The starting design is a helical minibinder of 63 residues that rests its first two helices against 5-hydroxyisourate hydrolase from Thermothelomyces. Every structure here is a computed model, and every binding outcome is predicted from such models, not measured.

Target sequence: MTGPAEAKDRITCHVLDTTLGRPARNVRVKLELISTEVAPTTPPPHRVFESQTDDDGRVRAWLPYSSATSSGEVPVCTLEDVLGGIRGPSRWTLRFDSAAYFGGTDKTFYPEVDVTFTVREGERYHVPLLLAPYGYSTYRGS

Starting binder sequence: GHHNSDAEEIVARVAAVARLADYLLDQDEDEEDIIIAVRQMAAQMGLDDDFLEAFLRIIREYR

Co-folded model of the target and the binder:
Amino acid sequence: MTGPAEAKDRITCHVLDTTLGRPARNVRVKLELISTEVAPTTPPPHRVFESQTDDDGRVRAWLPYSSATSSGEVPVCTLEDVLGGIRGPSRWTLRFDSAAYFGGTDKTFYPEVDVTFTVREGERYHVPLLLAPYGYSTYRGS
Amino acid sequence: GHHNSDAEEIVARVAAVARLADYLLDQDEDEEDIIIAVRQMAAQMGLDDDFLEAFLRIIREYR
């Protein structure tokens, strides 16, 4: 048991600006639970999480997403809480706001990049995104 | 201008790949992940295979 492992969520990503050869800072990212193979006994309190890449272009932890239509106090539920309530494989999508990063929808062919993948119980996932205005690629990292 | 603009663009692309590789090495990324990133970036930029293989050899020698 270590403190650093407890401070990092099981799903992380890393955005790299390939035109500049540098990390892509301040990229807004959402993480959405799409489906589960096994119906959960209790519906997850949040299906969407949000974050923003740091100065290293990384997202290490997530906050529940609150839309403008949400009001009042909602119980805070971490990504680990949601993952802990899921049995069997689940499907998740990362949504990268590339248009905002490049300064407008007219500055990139890809105003949003969505990456969908399967999450299995007990596994950690790292998803690098190699991002340019007219191309991107992704893979499962370590 | 038109003269040397292609050469300047290639140099800029090479520099970007070198910066990314150097950044990933400083981040202690796994060697296979660095190789994947460099290959994919070079493909995005249209860099030829000879340049790419020289870069990959350097990364592998870093261990």
């Amino acid at each position: 048991m270590t403190g650093p492992a407890e401070a990092k969520d099981r799903i992380t990503c890393h955005v790299l600006d390939t035109t500049l050869g540098r990390p892509a800072r301040n990229v807004r990212v959402k993480l959405e639970l799409i489906s589960t193979e096994v119906a959960p006994t209790t519906p997850p309190p949040h299906r969407v999480f949000e974050s923003q890449t740091d100065d290293d272009g990384r997202v290490r932890a997530w906050l529940p997403y609150s839309s403008a239509t949400s009001s009042g106090e909602v119980p805070v539920c971490t990504l680990e809480d949601v993952l802990g309530g899921i049995r069997g494989p689940s499907r998740w999508t990362l949504r990268f706001d590339s248009a905002a990063y490049f300064g407008g929808t007219d500055k990139t062919f890809y105003p949003e990049v969505d990456v969908t993948f399967t999450v299995r119980e007990g596994e950690r996932y790292h998803v690098p995104l190699l991002l340019a205005p007219y191309g991107y690629s992704t893979y499962r990292g370590s | 201008g038109h003269h040397n603009s292609d050469a300047e663009e290639i140099v800029a692309r090479v520099a970007a790949v070198a910066r990314l590789a150097d950044y990933l090495l400083d981040q202690d990324e796994d060697e296979e992940d660095i190789i994947i990133a460099v290959r994919q970036m070079a493909a995005q930029m249209g860099l030829d295979d000879d340049f790419l293989e020289a870069f990959l050899r350097i990364i592998r020698e870093y261990r």

On the binder's first helix, Arg19, Leu20 and Tyr23 cover the target surface around Leu16, Gly21 and Pro23. Binder Gln27 and the loop residue Glu29 meet target Arg58. Along the second helix, Asp33 hydrogen-bonds to target Ser142, while Ile36, Ala37, Gln40, Met41 and Gln44 lie across target Tyr139, Leu130, Ser137 and Thr18. All substitutions below are in the binder.

Does Ala16 to Ile damage the interface?

Prediction: No, it likely benefits binding. Alanine, on the first helix, only grazes the target from Thr18 to Gly21, whereas isoleucine settles against Thr18 and probably fills spare room. Binder Leu20 and Leu24 also gain packing, and Arg19 no longer sits near the like charge of target Arg22, although a backbone hydrogen bond to target Gly21 is lost. This variant becomes the working design.

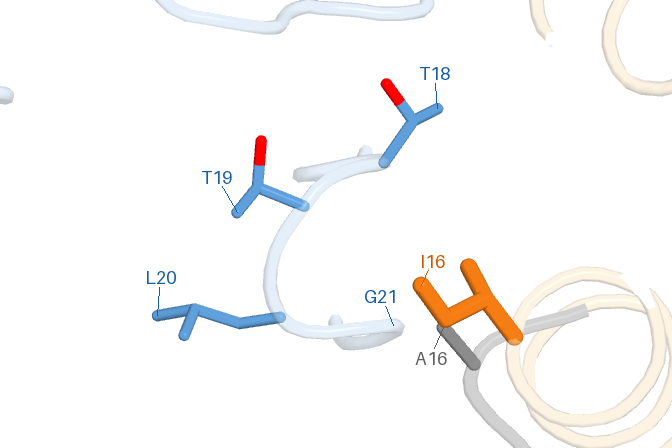
Ala16 to Ile, with the old side chain in gray, the new one in orange and target Thr18, Thr19, Leu20 and Gly21 in blue. The close-ups each come from a single predicted structure, whose polar contacts are dashed; the text follows the consensus of the predictions, so the two can differ.

Should we worry about combining Arg19 to Pro, Leu20 to Tyr and Met45 to Leu?

Prediction: Yes, binding is expected to worsen greatly. In the working design, Arg19 hydrogen-bonds to the target backbone, binder Leu20 nestles among target Leu16, Thr18, Gly21 and Arg22, and Met45 touches target Thr18. The variant has no reliable placement. Proline may disrupt the helix and tyrosine may crowd the site, but their effects cannot be separated.

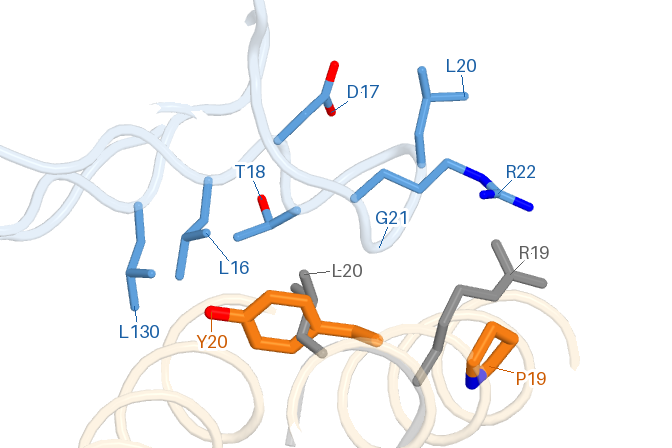
Leu20 to Tyr and Arg19 to Pro, near target Leu16, Thr18, Gly21 and Arg22.

Is binding gained or reduced with Glu29 to Asp?

Prediction: Neither, it is modelled as about the same. The shorter acid still forms the salt bridge from the binder's loop to target Arg58. The working design keeps Glu29.

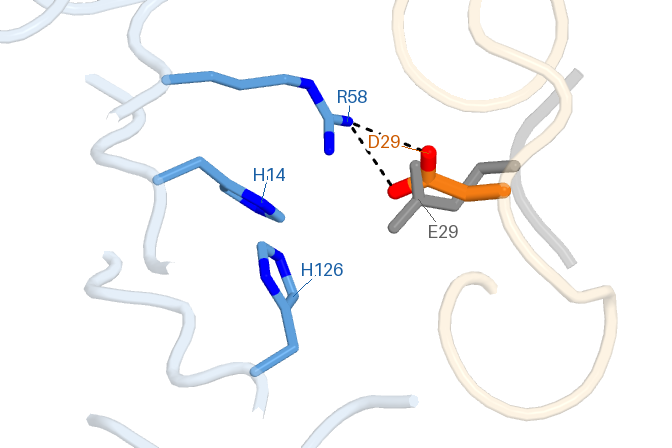
Glu29 to Asp, with target His14, Arg58 and His126.

Would Ile16 to Leu, Leu20 to Phe and Ala37 to Asn together harm the interface?

Prediction: Yes, binding likely suffers badly. Binder Ile16 and Leu20 both lean on target Thr18 beforehand, and Ala37 lies just within reach of target Leu130 and Tyr139. Afterward no trustworthy complex emerges. Reshaping two packed side chains while placing an amide near nonpolar ones may spoil the fit.

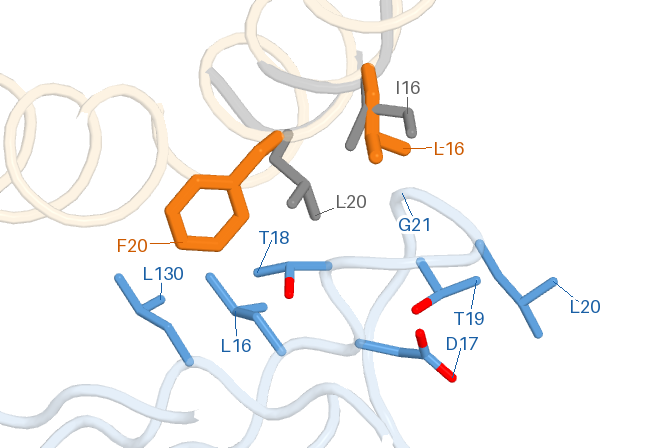
Leu20 to Phe and Ile16 to Leu, overlaid on the working design's pose beside target Leu16, Thr18 and Gly21.

Is there cause for concern with Ile16 to Asn, Gln27 to Arg and Met41 to Thr?

Prediction: Yes, binding is predicted to be far weaker. Asn16 trades packing against target Thr18 for a hydrogen bond to the backbone of Thr19. Arg27 exchanges a hydrogen bond to target Arg58 for a salt bridge with Asp56. Thr41 still touches target Thr18, but binder Leu20 and Asp33 lose some packing. The new polar contacts apparently fail to make up for what is surrendered.

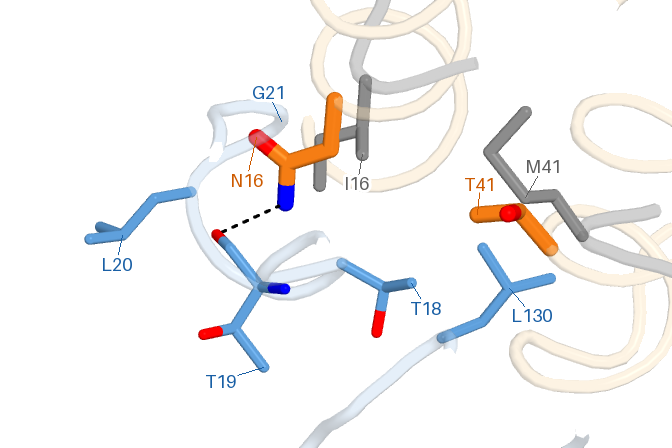
Ile16 to Asn and Met41 to Thr, with target Thr18, Thr19 and Leu130.

Does Gln44 to Asn strengthen or weaken binding?

Prediction: It likely weakens it. In the working design, this second-helix glutamine hydrogen-bonds to target Thr18 and the backbone of Gly135. Asparagine, one carbon shorter, bonds to target Ser137 instead, which suggests that reach matters here. Binder Gln27 also loses its bond to target Arg58, and Met45 its contact with target Thr18.

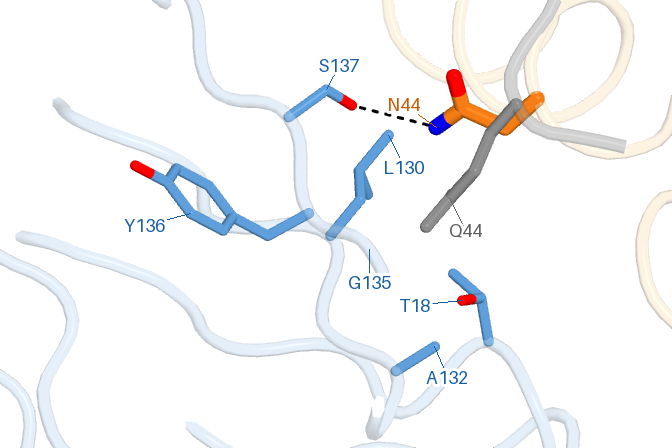
Gln44 to Asn, among target Thr18, Gly135 and Ser137.

Do Arg19 to His, Leu24 to Arg and Ala37 to Val damage the interface?

Prediction: Yes, binding likely suffers severely, and the variant cannot be positioned with confidence. Binder Leu24 ordinarily rests on target Leu16, so arginine would bring a charge to a nonpolar contact. Histidine may also miss the backbone that Arg19 reaches, and valine may crowd target Leu130 and Tyr139. Any of these could contribute.

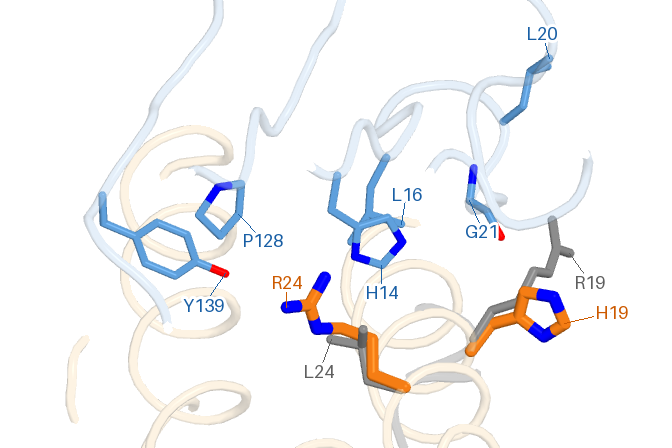
Arg19 to His and Leu24 to Arg, overlaid on the working design's pose near target Leu16, Leu20 and Gly21.

Should Arg19 to Lys worry us?

Prediction: No, it seems to leave modelled binding alone. Like arginine, lysine hydrogen-bonds to the backbone of target Leu20 and lies against Gly21, so either long, flexible donor appears to serve. Arg19 stays.

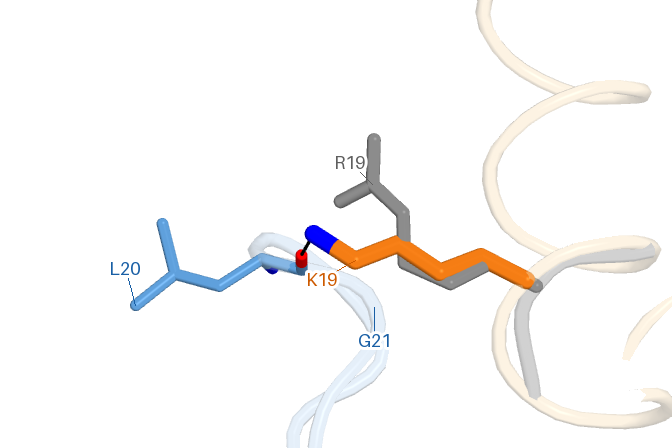
Arg19 to Lys, beside target Leu20 and Gly21.

Does binding rise or fall with Leu20 to Asp?

Prediction: It is expected to fall steeply. The leucine that fits among target Leu16, Thr18, Gly21 and Arg22 gives way to a charged group, and no dependable binding arrangement remains. Since this substitution comes alone, it shows that the position matters. Stripping water from a carboxylate probably costs too much here, even with target Arg22 nearby.

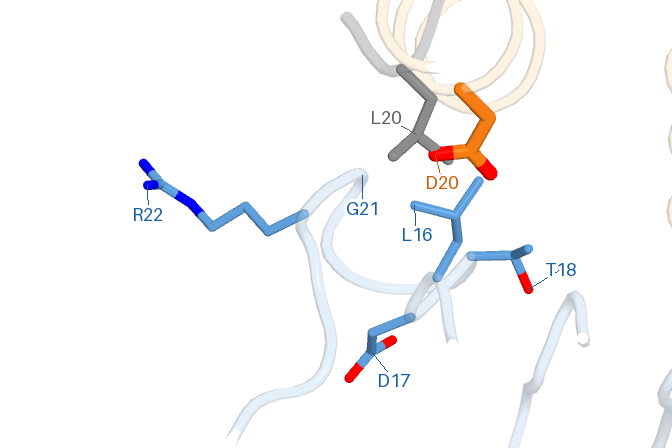
Leu20 to Asp, with target Leu16, Asp17, Thr18, Gly21 and Arg22.

Would Gln44 to Met hurt the interface?

Prediction: No, it likely improves binding. Glutamine's hydrogen bonds to target Thr18 and Gly135 are replaced by packing against Thr18, Leu130, Tyr136 and Ser137, and binder Met41 now reaches target Leu130 too. Methionine offers similar length with a nonpolar end, which seems to suit this patch. Met44 joins Ile16 in the working design.

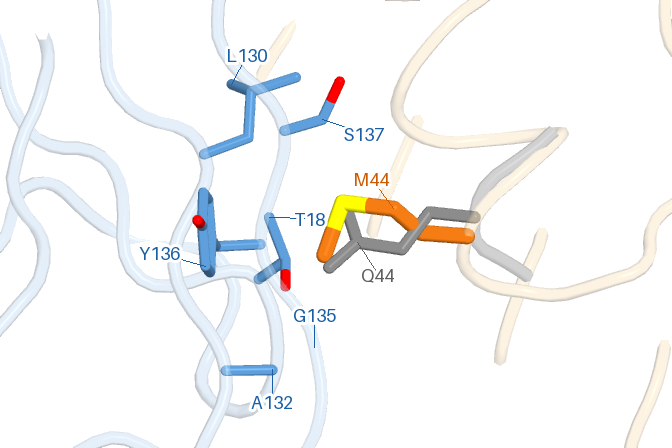
Gln44 to Met, among target Thr18, Leu130, Tyr136 and Ser137.

Need we worry about Asp33 to Thr?

Prediction: Yes, binding is predicted to worsen sharply. Aspartate, early in the second helix, touches target Gly141 and hydrogen-bonds to both the backbone and side chain of Ser142. Threonine retains only the side-chain bond, and binder Met41 loses contact with target Thr18. The carboxylate may anchor this end of the helix in a way a lone hydroxyl cannot.

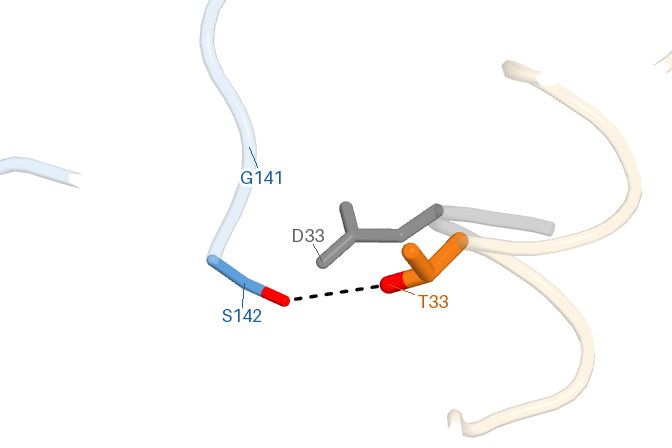
Asp33 to Thr, beside target Gly141 and Ser142.

With Met44 in place, is binding gained or reduced by Glu29 to Asp?

Prediction: Neither, computed binding is essentially unchanged. Both acids pair with target Arg58, so charge appears to matter more than length. Glu29 remains.

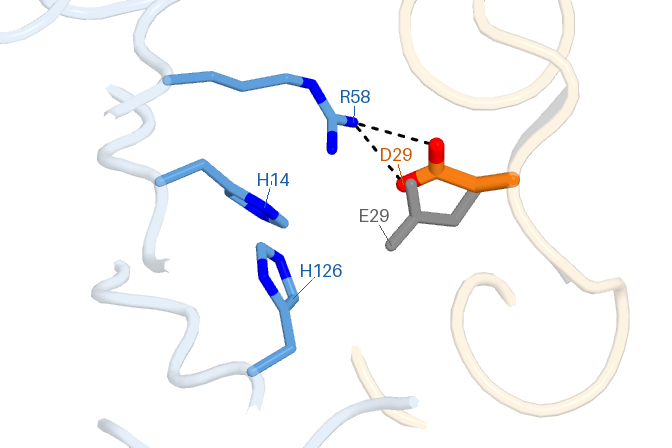
Glu29 to Asp, near target His14, Arg58 and His126.

Does Ile36 to Thr impair the interface?

Prediction: No, binding likely holds. Threonine branches at the same carbon as isoleucine and still rests against target Tyr139, which may be all this second-helix position requires. The working design retains Ile36.

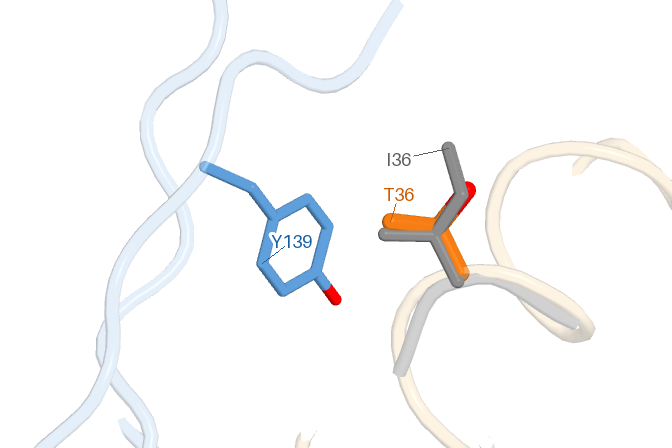
Ile36 to Thr, beside target Tyr139.

Should we be uneasy about Tyr23 to Phe, Gln40 to Leu and Met45 to Leu?

Prediction: No, they are expected to enhance binding. Phe23 gives up tyrosine's hydrogen bond to the backbone of target Asp56, but touches that residue and stays on target Leu16 and Pro23. Leu40 likewise turns a hydrogen bond with target Ser137 into packing while keeping Leu130 and Tyr139. Leu45 only brushes target Thr18, where methionine sat more closely, and binder Gln27 gains contact with target Asp56. Better nonpolar burial may explain the gain, though no single substitution can claim it. All three enter the working design.

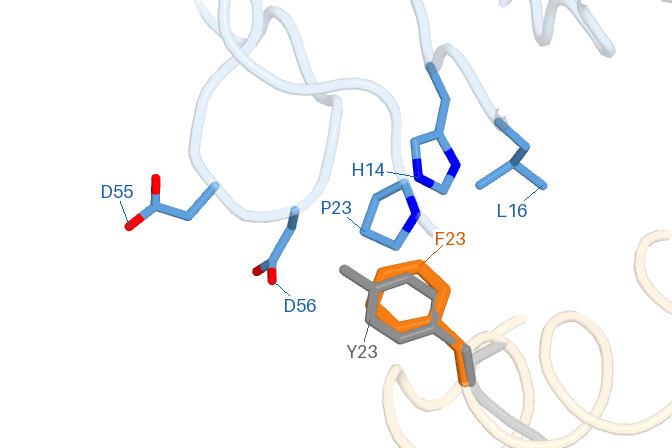
Tyr23 to Phe, with target His14, Leu16, Pro23 and Asp56.

Is binding stronger or weaker with Ile16 to Phe, Arg19 to Met and Asp30 to Phe?

Prediction: It is likely much weaker, and the variant finds no convincing position on the target. Ile16 fits against target Thr18 and Gly21, where a ring may be too bulky. Methionine cannot reproduce Arg19's hydrogen bonds to the backbone of target Leu20 and Gly21. Asp30, in the loop, only skims target Ser142, but its replacement may also contribute.

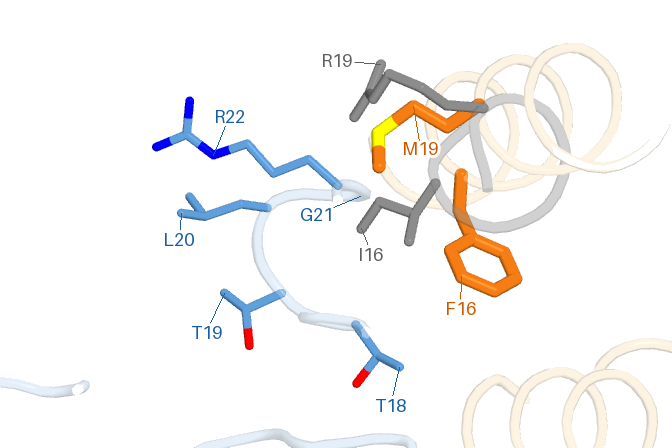
Arg19 to Met and Ile16 to Phe, overlaid on the working design's pose along target Thr18 through Arg22.

Do Ala42 to Ser, Met44 to Gln and Phe51 to Ala harm the interface?

Prediction: No, binding likely stays about level. Binder positions 42 and 51 make no lasting target contact before or after. Gln44 exchanges methionine's packing for its former hydrogen bonds to target Thr18 and Gly135. The contacts do not explain why reversing an earlier gain has so little effect, and methionine's advantage may depend on the surrounding sequence. The working design is unchanged.

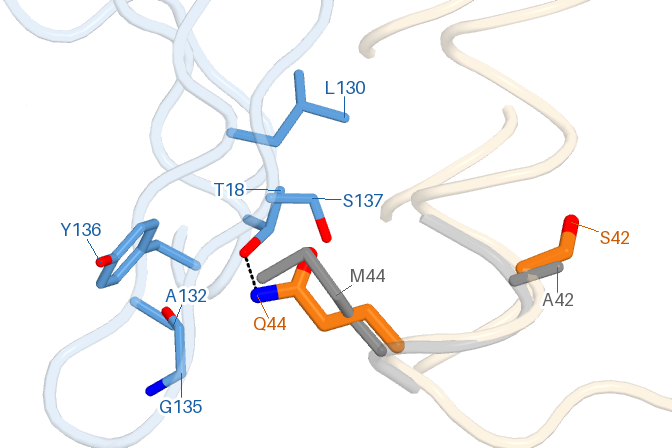
Met44 to Gln and Ala42 to Ser, with target Thr18, Leu130 and Gly135.

Are Gln27 to Phe, Glu29 to Ala and Leu45 to Met a reason to worry?

Prediction: Yes, binding is predicted to deteriorate greatly, with no credible bound structure. Gln27 and Glu29 both engage target Arg58, and neither replacement offers a side-chain hydrogen bond or charge. That loss is a likelier cause than Met45, which earlier designs accommodate against target Thr18.

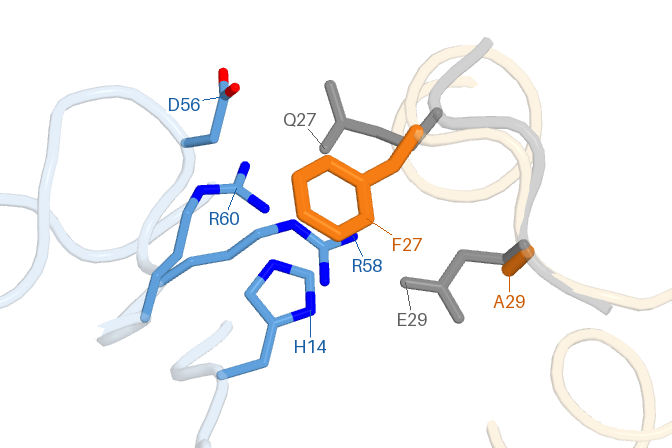
Gln27 to Phe and Glu29 to Ala, overlaid on the working design's pose near target Asp56 and Arg58.

With Phe23, Leu40 and Leu45 present, does Glu29 to Asp raise or lower binding?

Prediction: Neither, it is again expected to be about the same. The salt bridge to target Arg58 persists, perhaps because the loop can adjust to either length. Glu29 is kept.

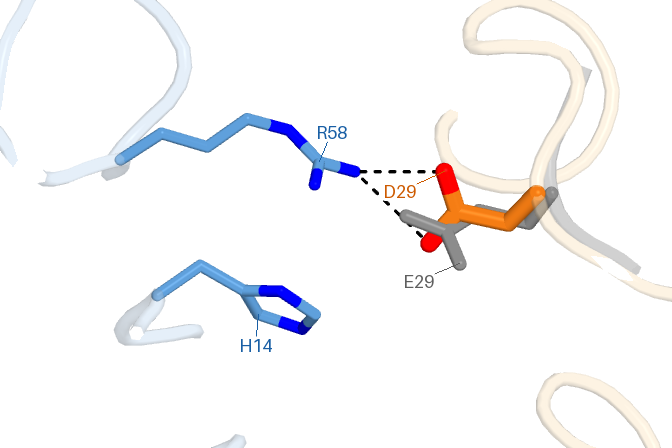
Glu29 to Asp, beside target His14 and Arg58.

The best design overall carries Ala16 to Ile, Tyr23 to Phe, Gln40 to Leu, Gln44 to Met and Met45 to Leu. Its interface is modelled with confidence, and its predicted binding is far better than that of the starting design.

Final binder sequence: GHHNSDAEEIVARVAIVARLADFLLDQDEDEEDIIIAVRLMAAMLGLDDDFLEAFLRIIREYR

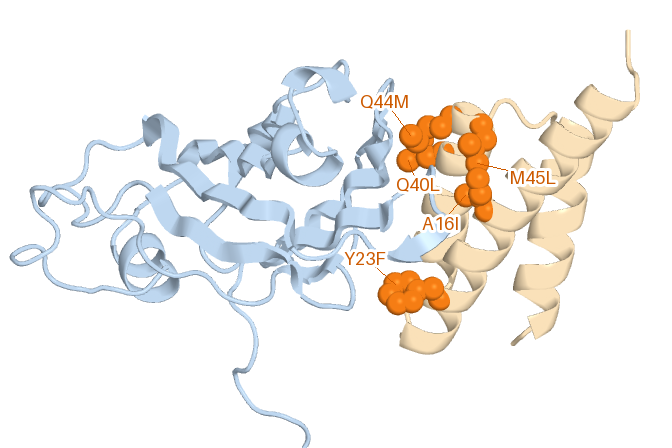
The whole final complex, with the target in pale blue, the binder in pale orange and the side chains that differ from the start as orange spheres.

Against this target, the predictions favor a closely fitted nonpolar center bordered by polar contacts. On the binder's first helix, that means Ile16, Leu20, Phe23 and Leu24 covering target Leu16, Thr18, Gly21 and Pro23. On the second, Leu40, Met41 and Met44 gather around target Leu130. Position 44 does best with a long side chain, preferably methionine, though glutamine keeps pace in one combination. Position 36 accepts isoleucine or threonine.

At the border, the predictions favor arginine or lysine at binder position 19 for the target backbone, Gln27 and either acid at 29 for target Arg58, and Asp33 for target Ser142. They argue against aspartate at binder position 20, threonine at 33 and asparagine at 44. On the less direct evidence of combined substitutions, they also discourage aromatic rings at 16 or 20, proline in the first helix, charged or polar replacements at 16, 24 or 41, and removing both partners of target Arg58.